# Tuning a minibinder against a response regulator domain

The starting design is a helical minibinder of 91 residues, set against a response regulatory domain-containing protein from Actinomycetes.

Target sequence, possibly one domain of the full protein: MIVDDNEGFLAVARDRLTRDGMDVVGTASSQEEALQLAEELHPDVVLVDISLGTESGFEVTRRLVHHFPDLRARVVLISTRDQDDFADLIAASPAAGFLPKNLLSARAVRDLVAPGNGC

Starting binder: SMLPEFLNRVYNELKKKHPKNKKYLDEFKKVAEEILKIAKEYGIPEEDSPYSALLFLSSQFEELGDKSEDMKDFIASMVDIGLKVIDELRN

Computed backbone of the complex, before any changes:
Amino acid sequence: MIVDDNEGFLAVARDRLTRDGMDVVGTASSQEEALQLAEELHPDVVLVDISLGTESGFEVTRRLVHHFPDLRARVVLISTRDQDDFADLIAASPAAGFLPKNLLSARAVRDLVAPGNGC
Amino acid sequence: SMLPEFLNRVYNELKKKHPKNKKYLDEFKKVAEEILKIAKEYGIPEEDSPYSALLFLSSQFEELGDKSEDMKDFIASMVDIGLKVIDELRN
């Protein structure tokens, strides 16, 4: 599952991950939608944009893992910004790690998460 | 490298479809030049370069903060054209 409010990015990311053999079961553009779809779709991996409009991807990640404990270390934070800008927040997050949006691929996601592949 | 060919093909199709969006076309060229500079410095795998460029382009246009319907139409065209060109270059 991918949580991002950038429709252009979502279209490219879904195509890339699907070609790499990663099934994108759904996309969400808000915290509320992400929680609803996680309940409906039971994703193995969730990609969360740090800058989700007026919402924080760190808050979305914390809430996802709270409501769905099996998502611990199966959330990957994504951003157009440098990882160094968020180093302390990423370290405090239950996420598996961080990827720059332009480097997103199925391999990069798999390298960060525990065995149990798929979005 | 397929990256200059990819960026040039996407630009030409965008110009055909949006000939009056000169500001957006100029921004595309600016970002494309930056991508080529970065790609030379960091050695991105060639088969992944068009996806990385398109991911970067879609993110950079969103960062402009232009929420007009004209910008949304341009971004949608850029993504659609970019994915089609990727298919053509891989086949």
């Amino acid at each position: 599952m991918i949580v991002d409010d950038n429709e252009g990015f979502l279209a490219v990311a879904r195509d890339r991950l699907t070609r790499d053999g990663m099934d994108v079961v759904g996309t969400a553009s808000s915290q509320e939608e992400a929680l609803q779809l996680a309940e409906e779709l039971h994703p193995d991996v969730v990609l969360v944009d740090i800058s989700l409009g007026t919402e924080s991807g760190f808050e979305v990640t914390r809430r996802l893992v709270h409501h769905f404990p099996d998502l611990r270390a199966r959330v990957v934070l994504i951003s157009t910004r440098d990882q160094d800008d968020f180093a302390d927040l990423i370290a405090a997050s239950p996420a598996a790690g961080f990827l720059p949006k332009n480097l997103l691929s199925a391999r990069a996601v798999r390298d960060l998460v525990a065995p149990g592949n798929g979005c | 490298s397929m990256l200059p060919e990819f960026l040039n093909r996407v630009y030409n199709e965008l110009k055909k479809k949006h000939p009056k969006n000169k500001k957006y076309l100029d921004e595309f060229k600016k970002v494309a030049e930056e991508i080529l500079k970065i790609a030379k410095e960091y050695g991105i795998p060639e088969e992944d370069s068009p996806y990385s460029a398109l991911l970067f382009l879609s993110s950079q246009f969103e960062e402009l903060g232009d929420k007009s319907e004209d910008m949304k139409d341009f971004i949608a065209s850029m993504v659609d054209i970019g994915l089609k060109v990727i298919d053509e270059l891989r086949n």

The structures and binding effects described here may be plausible, but all are computed and none is measured.

Helix 3 of the binder supplies most of the interface. Its Y51, L54 and L55 lie against the target helix running from G8 to R19, gathered around V12. Binder D48 pairs with target R16, while binder S52, F56, S58, E62 and E63 reach the target loops bearing N6, T80 and N102. From helix 4, binder V79 and L83 help cover target V12, and binder D87 pairs with target R19.

Each step mutates the best design so far, called the template, and is compared with it.

## 1. Y51Q

Binder Y51, on helix 3, rests against target V12, D15, R16 and R19, hydrogen bonding to D15 and R19. Replacing it with glutamine is predicted to impair binding severely, so the tyrosine stays.

The mutant cannot be placed reliably on the target. Glutamine can still form hydrogen bonds, which suggests that the missing ingredient is the broad surface of the ring.

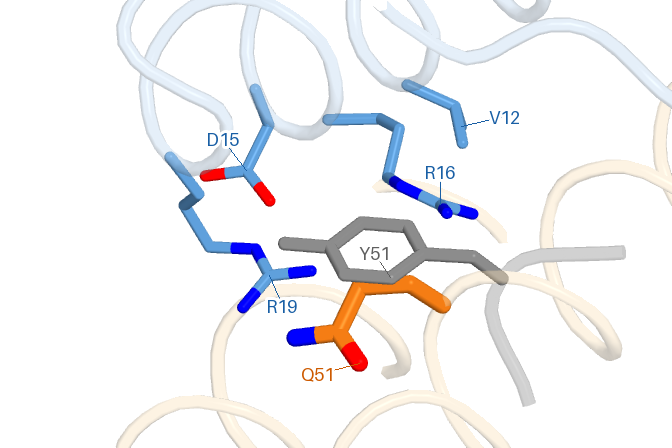
Y51Q beside target V12, D15, R16 and R19, with the old side chain in gray, the new one in orange and target residues in blue. Each close-up shows one of several predicted models, with close polar atoms joined by dashes; a bond that most other predictions lack is treated as absent in the text.

## 2. E62L

Farther along helix 3, binder E62 touches N6 in a target loop. With leucine here, predicted affinity is about the same, and the template is unchanged.

L62 also touches N6. Apparently, trading the negative charge for a hydrophobic side chain gains little by itself.

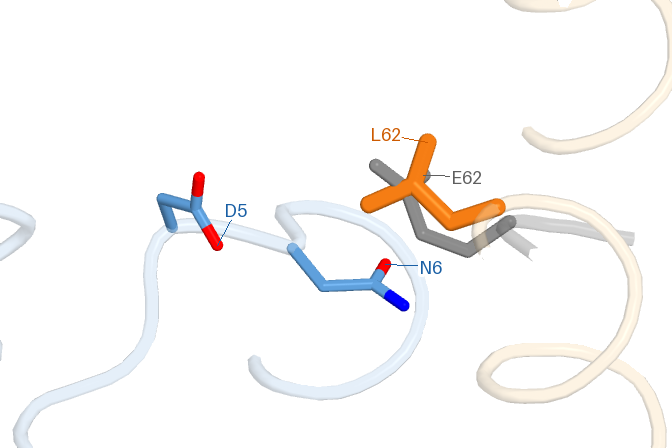
E62L next to target D5 and N6.

## 3. L55T + E62S

Binder L55 nestles among target F9, V12, A13 and N102, while binder E62 meets target N6. Making both smaller and polar but uncharged gives a poorer predicted binder, which is set aside.

The modelled complex is too uncertain to read contacts from. Threonine would plausibly fill the largely hydrophobic site less well than leucine, but either mutation could contribute.

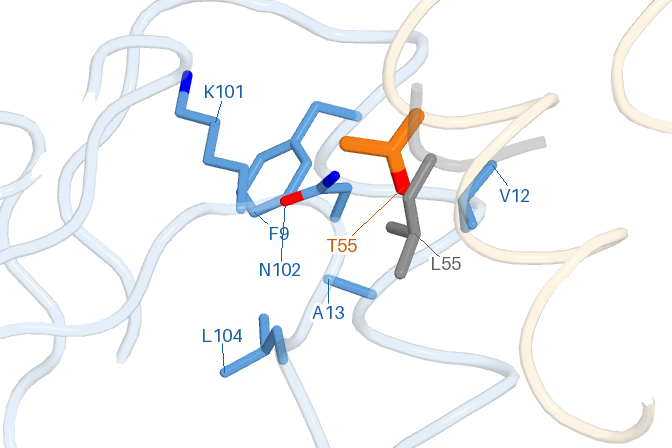
L55T among target F9, V12, A13, K101, N102 and L104.

## 4. E62Y

The binder's E62, whose contact is target N6, now becomes tyrosine. Predicted affinity increases greatly, and E62Y enters the template.

Y62 lies against both D5 and N6 of the target and hydrogen bonds to D5. Since leucine removed the charge without benefit, the likely gain is this engagement of D5, an acidic residue that glutamate would tend to repel.

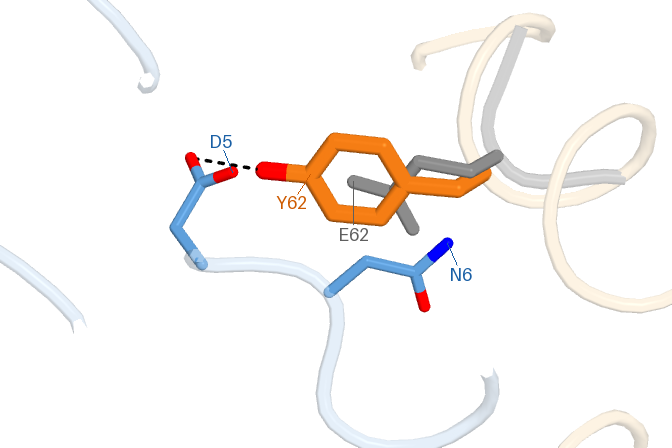
E62Y with target D5 and N6.

## 5. A32S

Binder A32 sits on helix 2 and has no persistent contact with the target. Serine leaves predicted binding essentially unchanged and is not kept.

S32 finds no target partner either, so the added hydroxyl is probably too remote to matter.

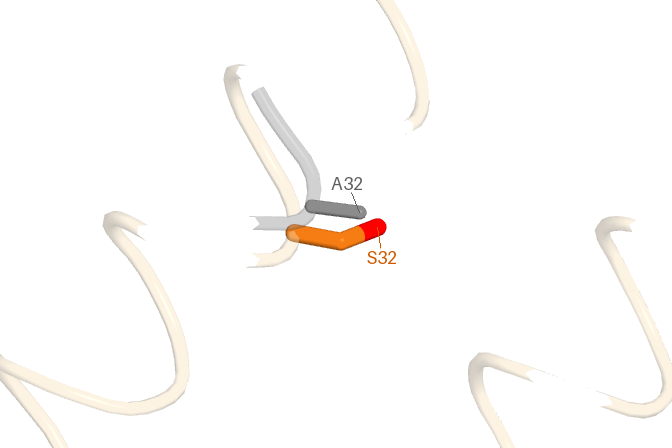
A32S, with no target residue near enough to show.

## 6. F56L + Y62K

On helix 3, binder F56 leans on target N102, and binder Y62 engages target D5 and N6. Changing them to leucine and lysine is expected to reduce affinity, so neither is adopted.

L56 still meets N102. K62 touches N6, forms a salt bridge with D5 and hydrogen bonds to its backbone. These reasonable contacts do not explain the loss, and this step cannot assign it to one mutation.

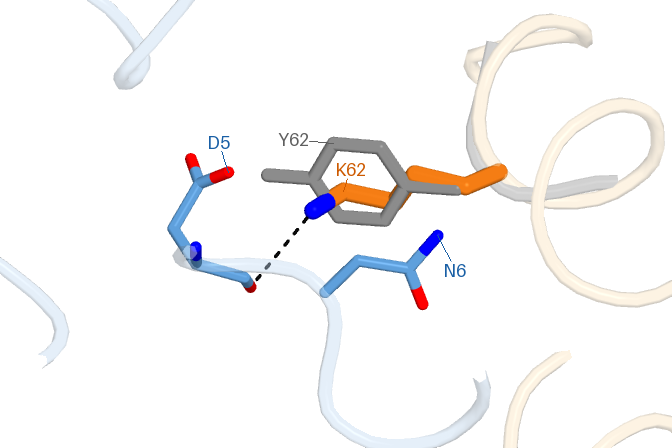
Y62K alongside target D5 and N6.

## 7. L54V

Binder L54, on helix 3, is part of the hydrophobic cover over target V12. Shortening it to valine is predicted to impair binding, and leucine remains.

V54 still reaches V12, but its neighbors shift. Binder L55 loses target A13 and binder S58 loses target G8, while binder S59 picks up target K101. The shorter, beta-branched valine, also less suited to a helix, may alter how helix 3 seats.

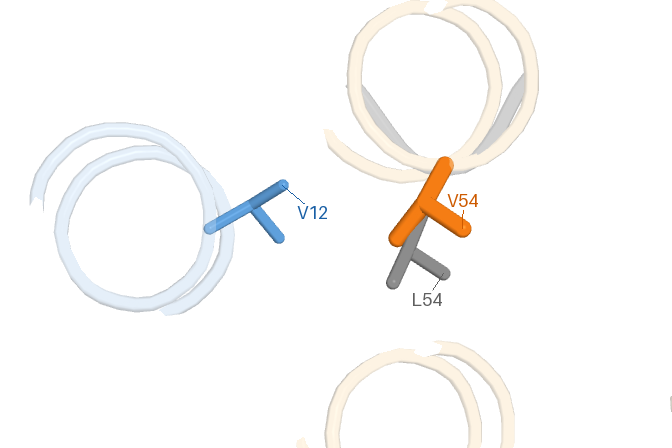
L54V opposite target V12.

## 8. R90L

Binder R90, on helix 4, holds its positive charge close to that of target R19. The leucine variant is a better predicted binder and becomes the template.

L90 rests against R19, and binder L83 picks up contact with target V12. The mutation probably relieves repulsion while offering a nonpolar surface to the hydrocarbon portion of the target arginine.

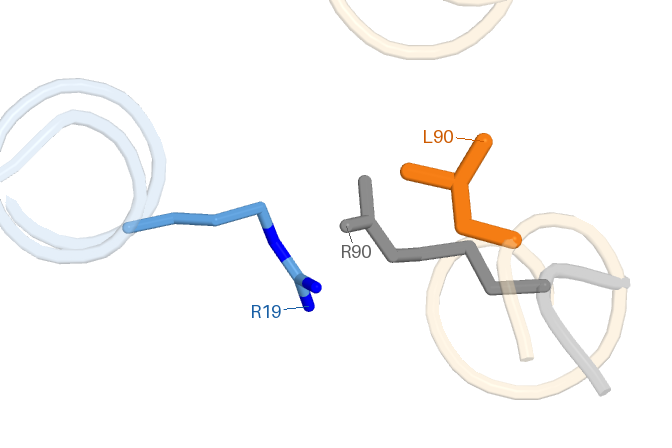
R90L near target R19.

## 9. S58T + E63D

Binder S58 touches target G8 and makes a backbone hydrogen bond to target N6, while binder E63 only grazes target T80. These two conservative mutations on helix 3 leave predicted affinity about level and are not carried forward.

T58 preserves the serine's contacts and adds target F9, and D63 remains at the fringe of T80. The extra methyl group seems to bring little, unless the two mutations offset each other.

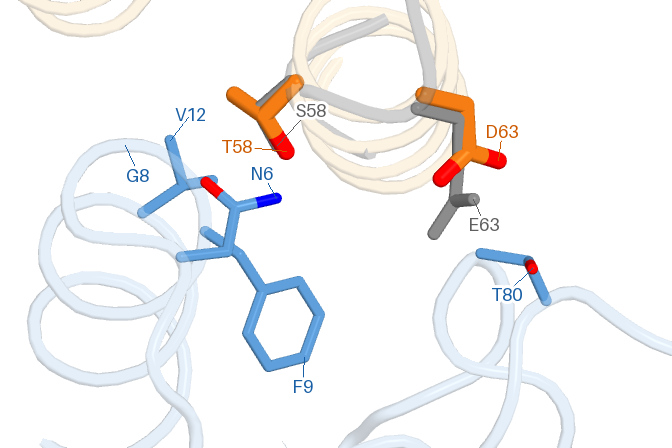
S58T + E63D with target N6, G8, F9, V12 and T80.

## 10. S49Q

Although it lies on helix 3, binder S49 makes no lasting target contact. Glutamine has no appreciable effect on predicted binding, so the template keeps serine.

The longer side chain also fails to settle on the target, suggesting that this position lies outside the working interface.

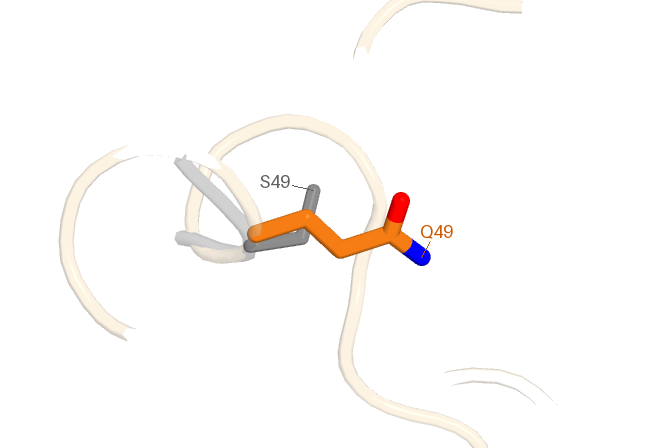
S49Q, with no target residue within drawing range.

## 11. D87Q

Binder D87, on helix 4, forms a salt bridge with target R19. With neutral glutamine in its place, expected affinity hardly moves, and the template stays as it is.

Q87 has no regular target partner, and binder Y51 also loses its hydrogen bond to R19. These polar links appear dispensable, perhaps because water competes well for the arginine's charged tip.

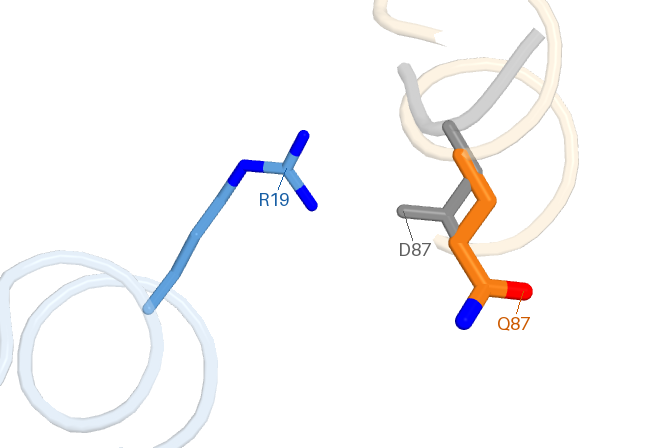
D87Q beside target R19.

## 12. L55V + L90F

Binder L55 contacts target F9, V12, A13 and N102, and binder L90 lies along target R19. When the first shrinks to valine and the second grows to phenylalanine, predicted affinity decreases. Both leucines stay.

V55 keeps F9 and N102 and gains target K101, but lets go of V12 and A13. F90 makes no consistent contact. Binder Y51 gains target V12 as binder L83 loses it, and binder F56 parts from target N102. Poorer packing at either mutated site could be responsible.

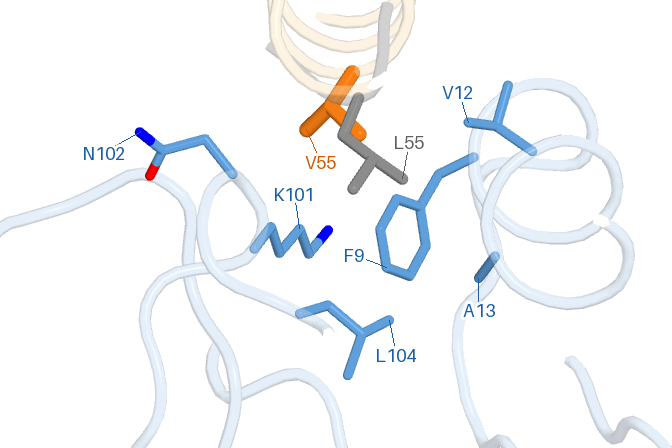
L55V amid target F9, V12, A13, K101, N102 and L104.

## 13. Y62K

Binder Y62, which covers target D5 and N6 and hydrogen bonds to D5, now changes to lysine on its own. The result is a comparable predicted binder, and tyrosine is retained.

K62 again touches N6 and holds D5 through a salt bridge and a hydrogen bond to its backbone. Engaging D5 thus seems more important than having a ring. This also points toward F56L as the problem in step 6, though the template has since acquired R90L.

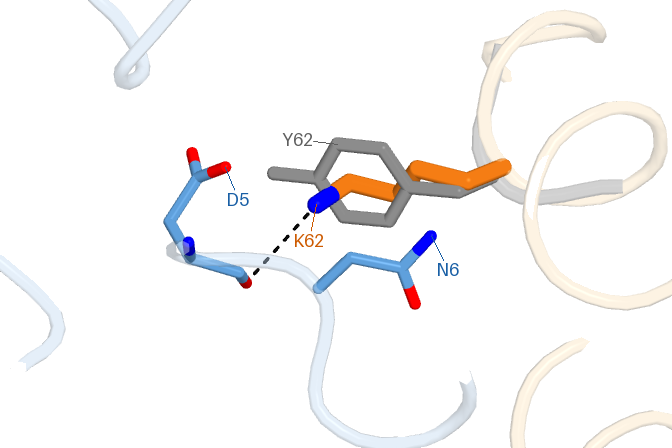
Y62K facing target D5 and N6.

## 14. S49Q + F56G

Binder S49, which lacks a stable target contact, becomes glutamine, and binder F56, which leans on target N102, becomes glycine. The pair is predicted to improve binding, and both mutations join the template.

Q49 stays clear of the target, and G56 only brushes N102. Because S49Q alone was neutral in step 10, F56G is the likely contributor. No new contact explains the gain. Removing a bulky group may let the target loop settle more comfortably, something the still sizable leucine might not allow.

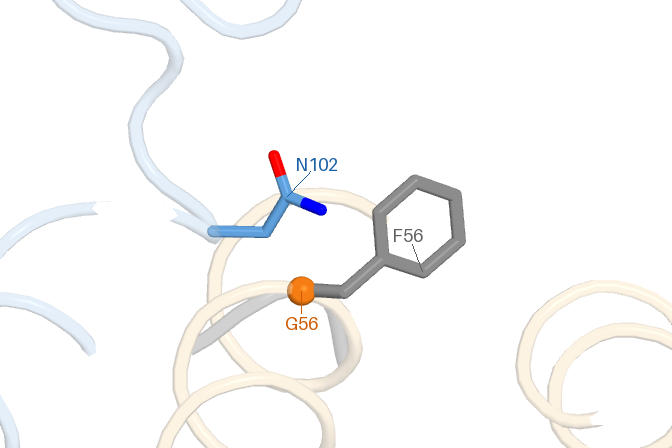
F56G next to target N102.

## 15. G56S

Binder G56, in only marginal contact with target N102, is changed to serine. Predicted affinity holds steady, and glycine remains in the template.

S56 likewise just skims N102. The position probably suits a small residue without needing the special flexibility of glycine.

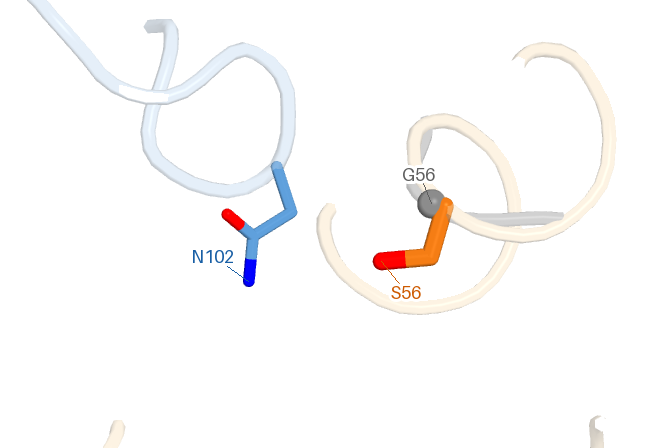
G56S near target N102.

## 16. Y62L

Leucine now replaces binder Y62, the partner of target D5 and N6. This is expected to reduce affinity sharply, so Y62 stays.

L62 keeps N6 but loses D5 entirely, while binder S59 gains contact with target K101. A consistent explanation emerges for position 62: tyrosine and lysine engage D5 and fare well, whereas glutamate and leucine reach only N6.

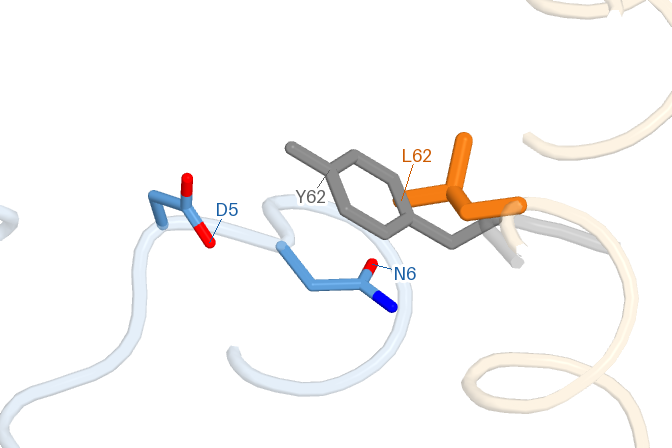
Y62L with target D5 and N6.

## 17. D48G + L90Y

Binder D48, on helix 3, forms a salt bridge with target R16, and binder L90 rests on target R19. Substituting glycine and tyrosine produces a much poorer predicted binder, and the pair is dropped.

G48 scarcely reaches R16, Y90 still contacts R19, and binder L83 loses target V12. The missing salt bridge is a plausible cause, but the larger tyrosine could also displace helix 4, and the two effects are not separated.

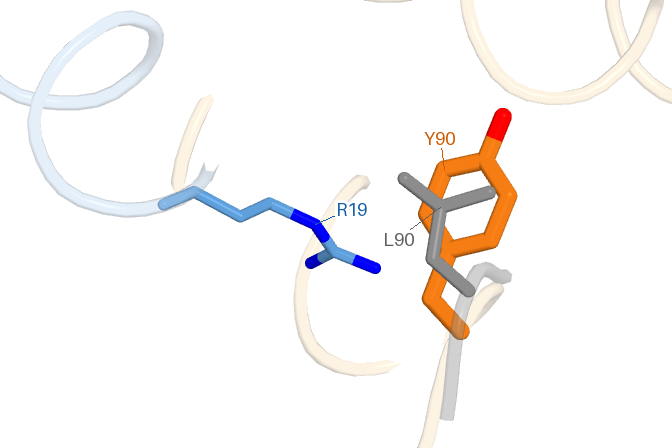
L90Y alongside target R19.

## 18. Y51W

In this template, binder Y51 lies against target D15, R16 and R19 and hydrogen bonds to D15. Tryptophan makes little difference to predicted binding and is not adopted.

W51 lacks the hydrogen bond but covers the same residues plus target V12. Binder S58 gains target F9, while binder L83 and L90 lose target V12 and R19, respectively. Set beside the glutamine of step 1, this suggests that a large aromatic surface is the main requirement.

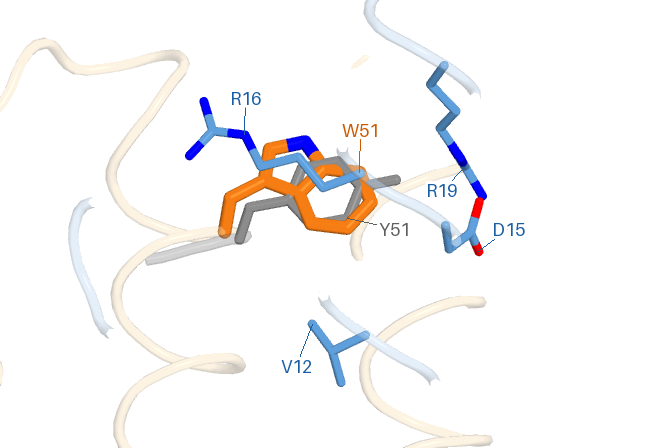
Y51W against target V12, D15, R16 and R19.

## The best design and what the target favors

The best design is the template from step 14, carrying S49Q + F56G + E62Y + R90L. It is a far better predicted binder than the start, and its interface is modelled with confidence.

Final binder: SMLPEFLNRVYNELKKKHPKNKKYLDEFKKVAEEILKIAKEYGIPEEDQPYSALLGLSSQFYELGDKSEDMKDFIASMVDIGLKVIDELLN

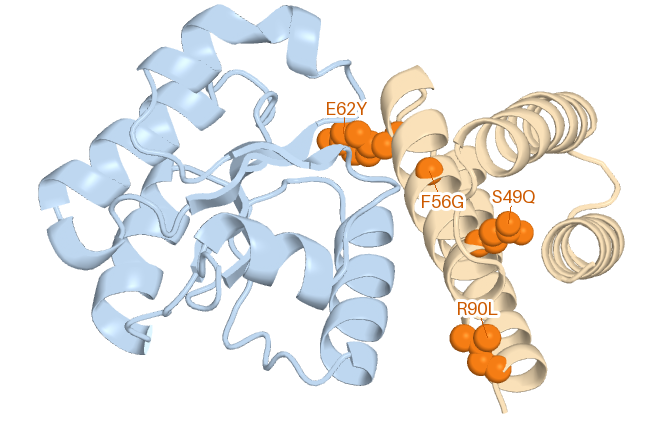
The final complex, with the target in pale blue, the binder in pale orange and side chains that differ from the start as orange spheres.

Along the target helix, the predictions favor a large aromatic residue at binder position 51 and leucines at 54 and 55, with binder V79 and L83 completing the cover over target V12. Glutamine at 51 and valine at 54 are disfavored. Shorter side chains at 55 also look risky, although they appear only in paired mutations.

At the target loops, the predictions favor a residue at binder position 62 that can bond to target D5, such as tyrosine or lysine, over leucine or glutamate. Binder S52 and S58 maintain hydrogen bonds to target N102 and N6, and binder position 56 appears best left small, as glycine or serine.

Near the target's arginines, the favored arrangement keeps binder D48 opposite R16, though the evidence comes from a double mutation, and puts leucine rather than another arginine at binder position 90, beside R19. Aromatic residues at 90 occur only in pairs that lower predicted affinity. The salt bridge from binder D87 seems optional, and the mutations tried at binder positions 32 and 49 have little predicted effect on their own.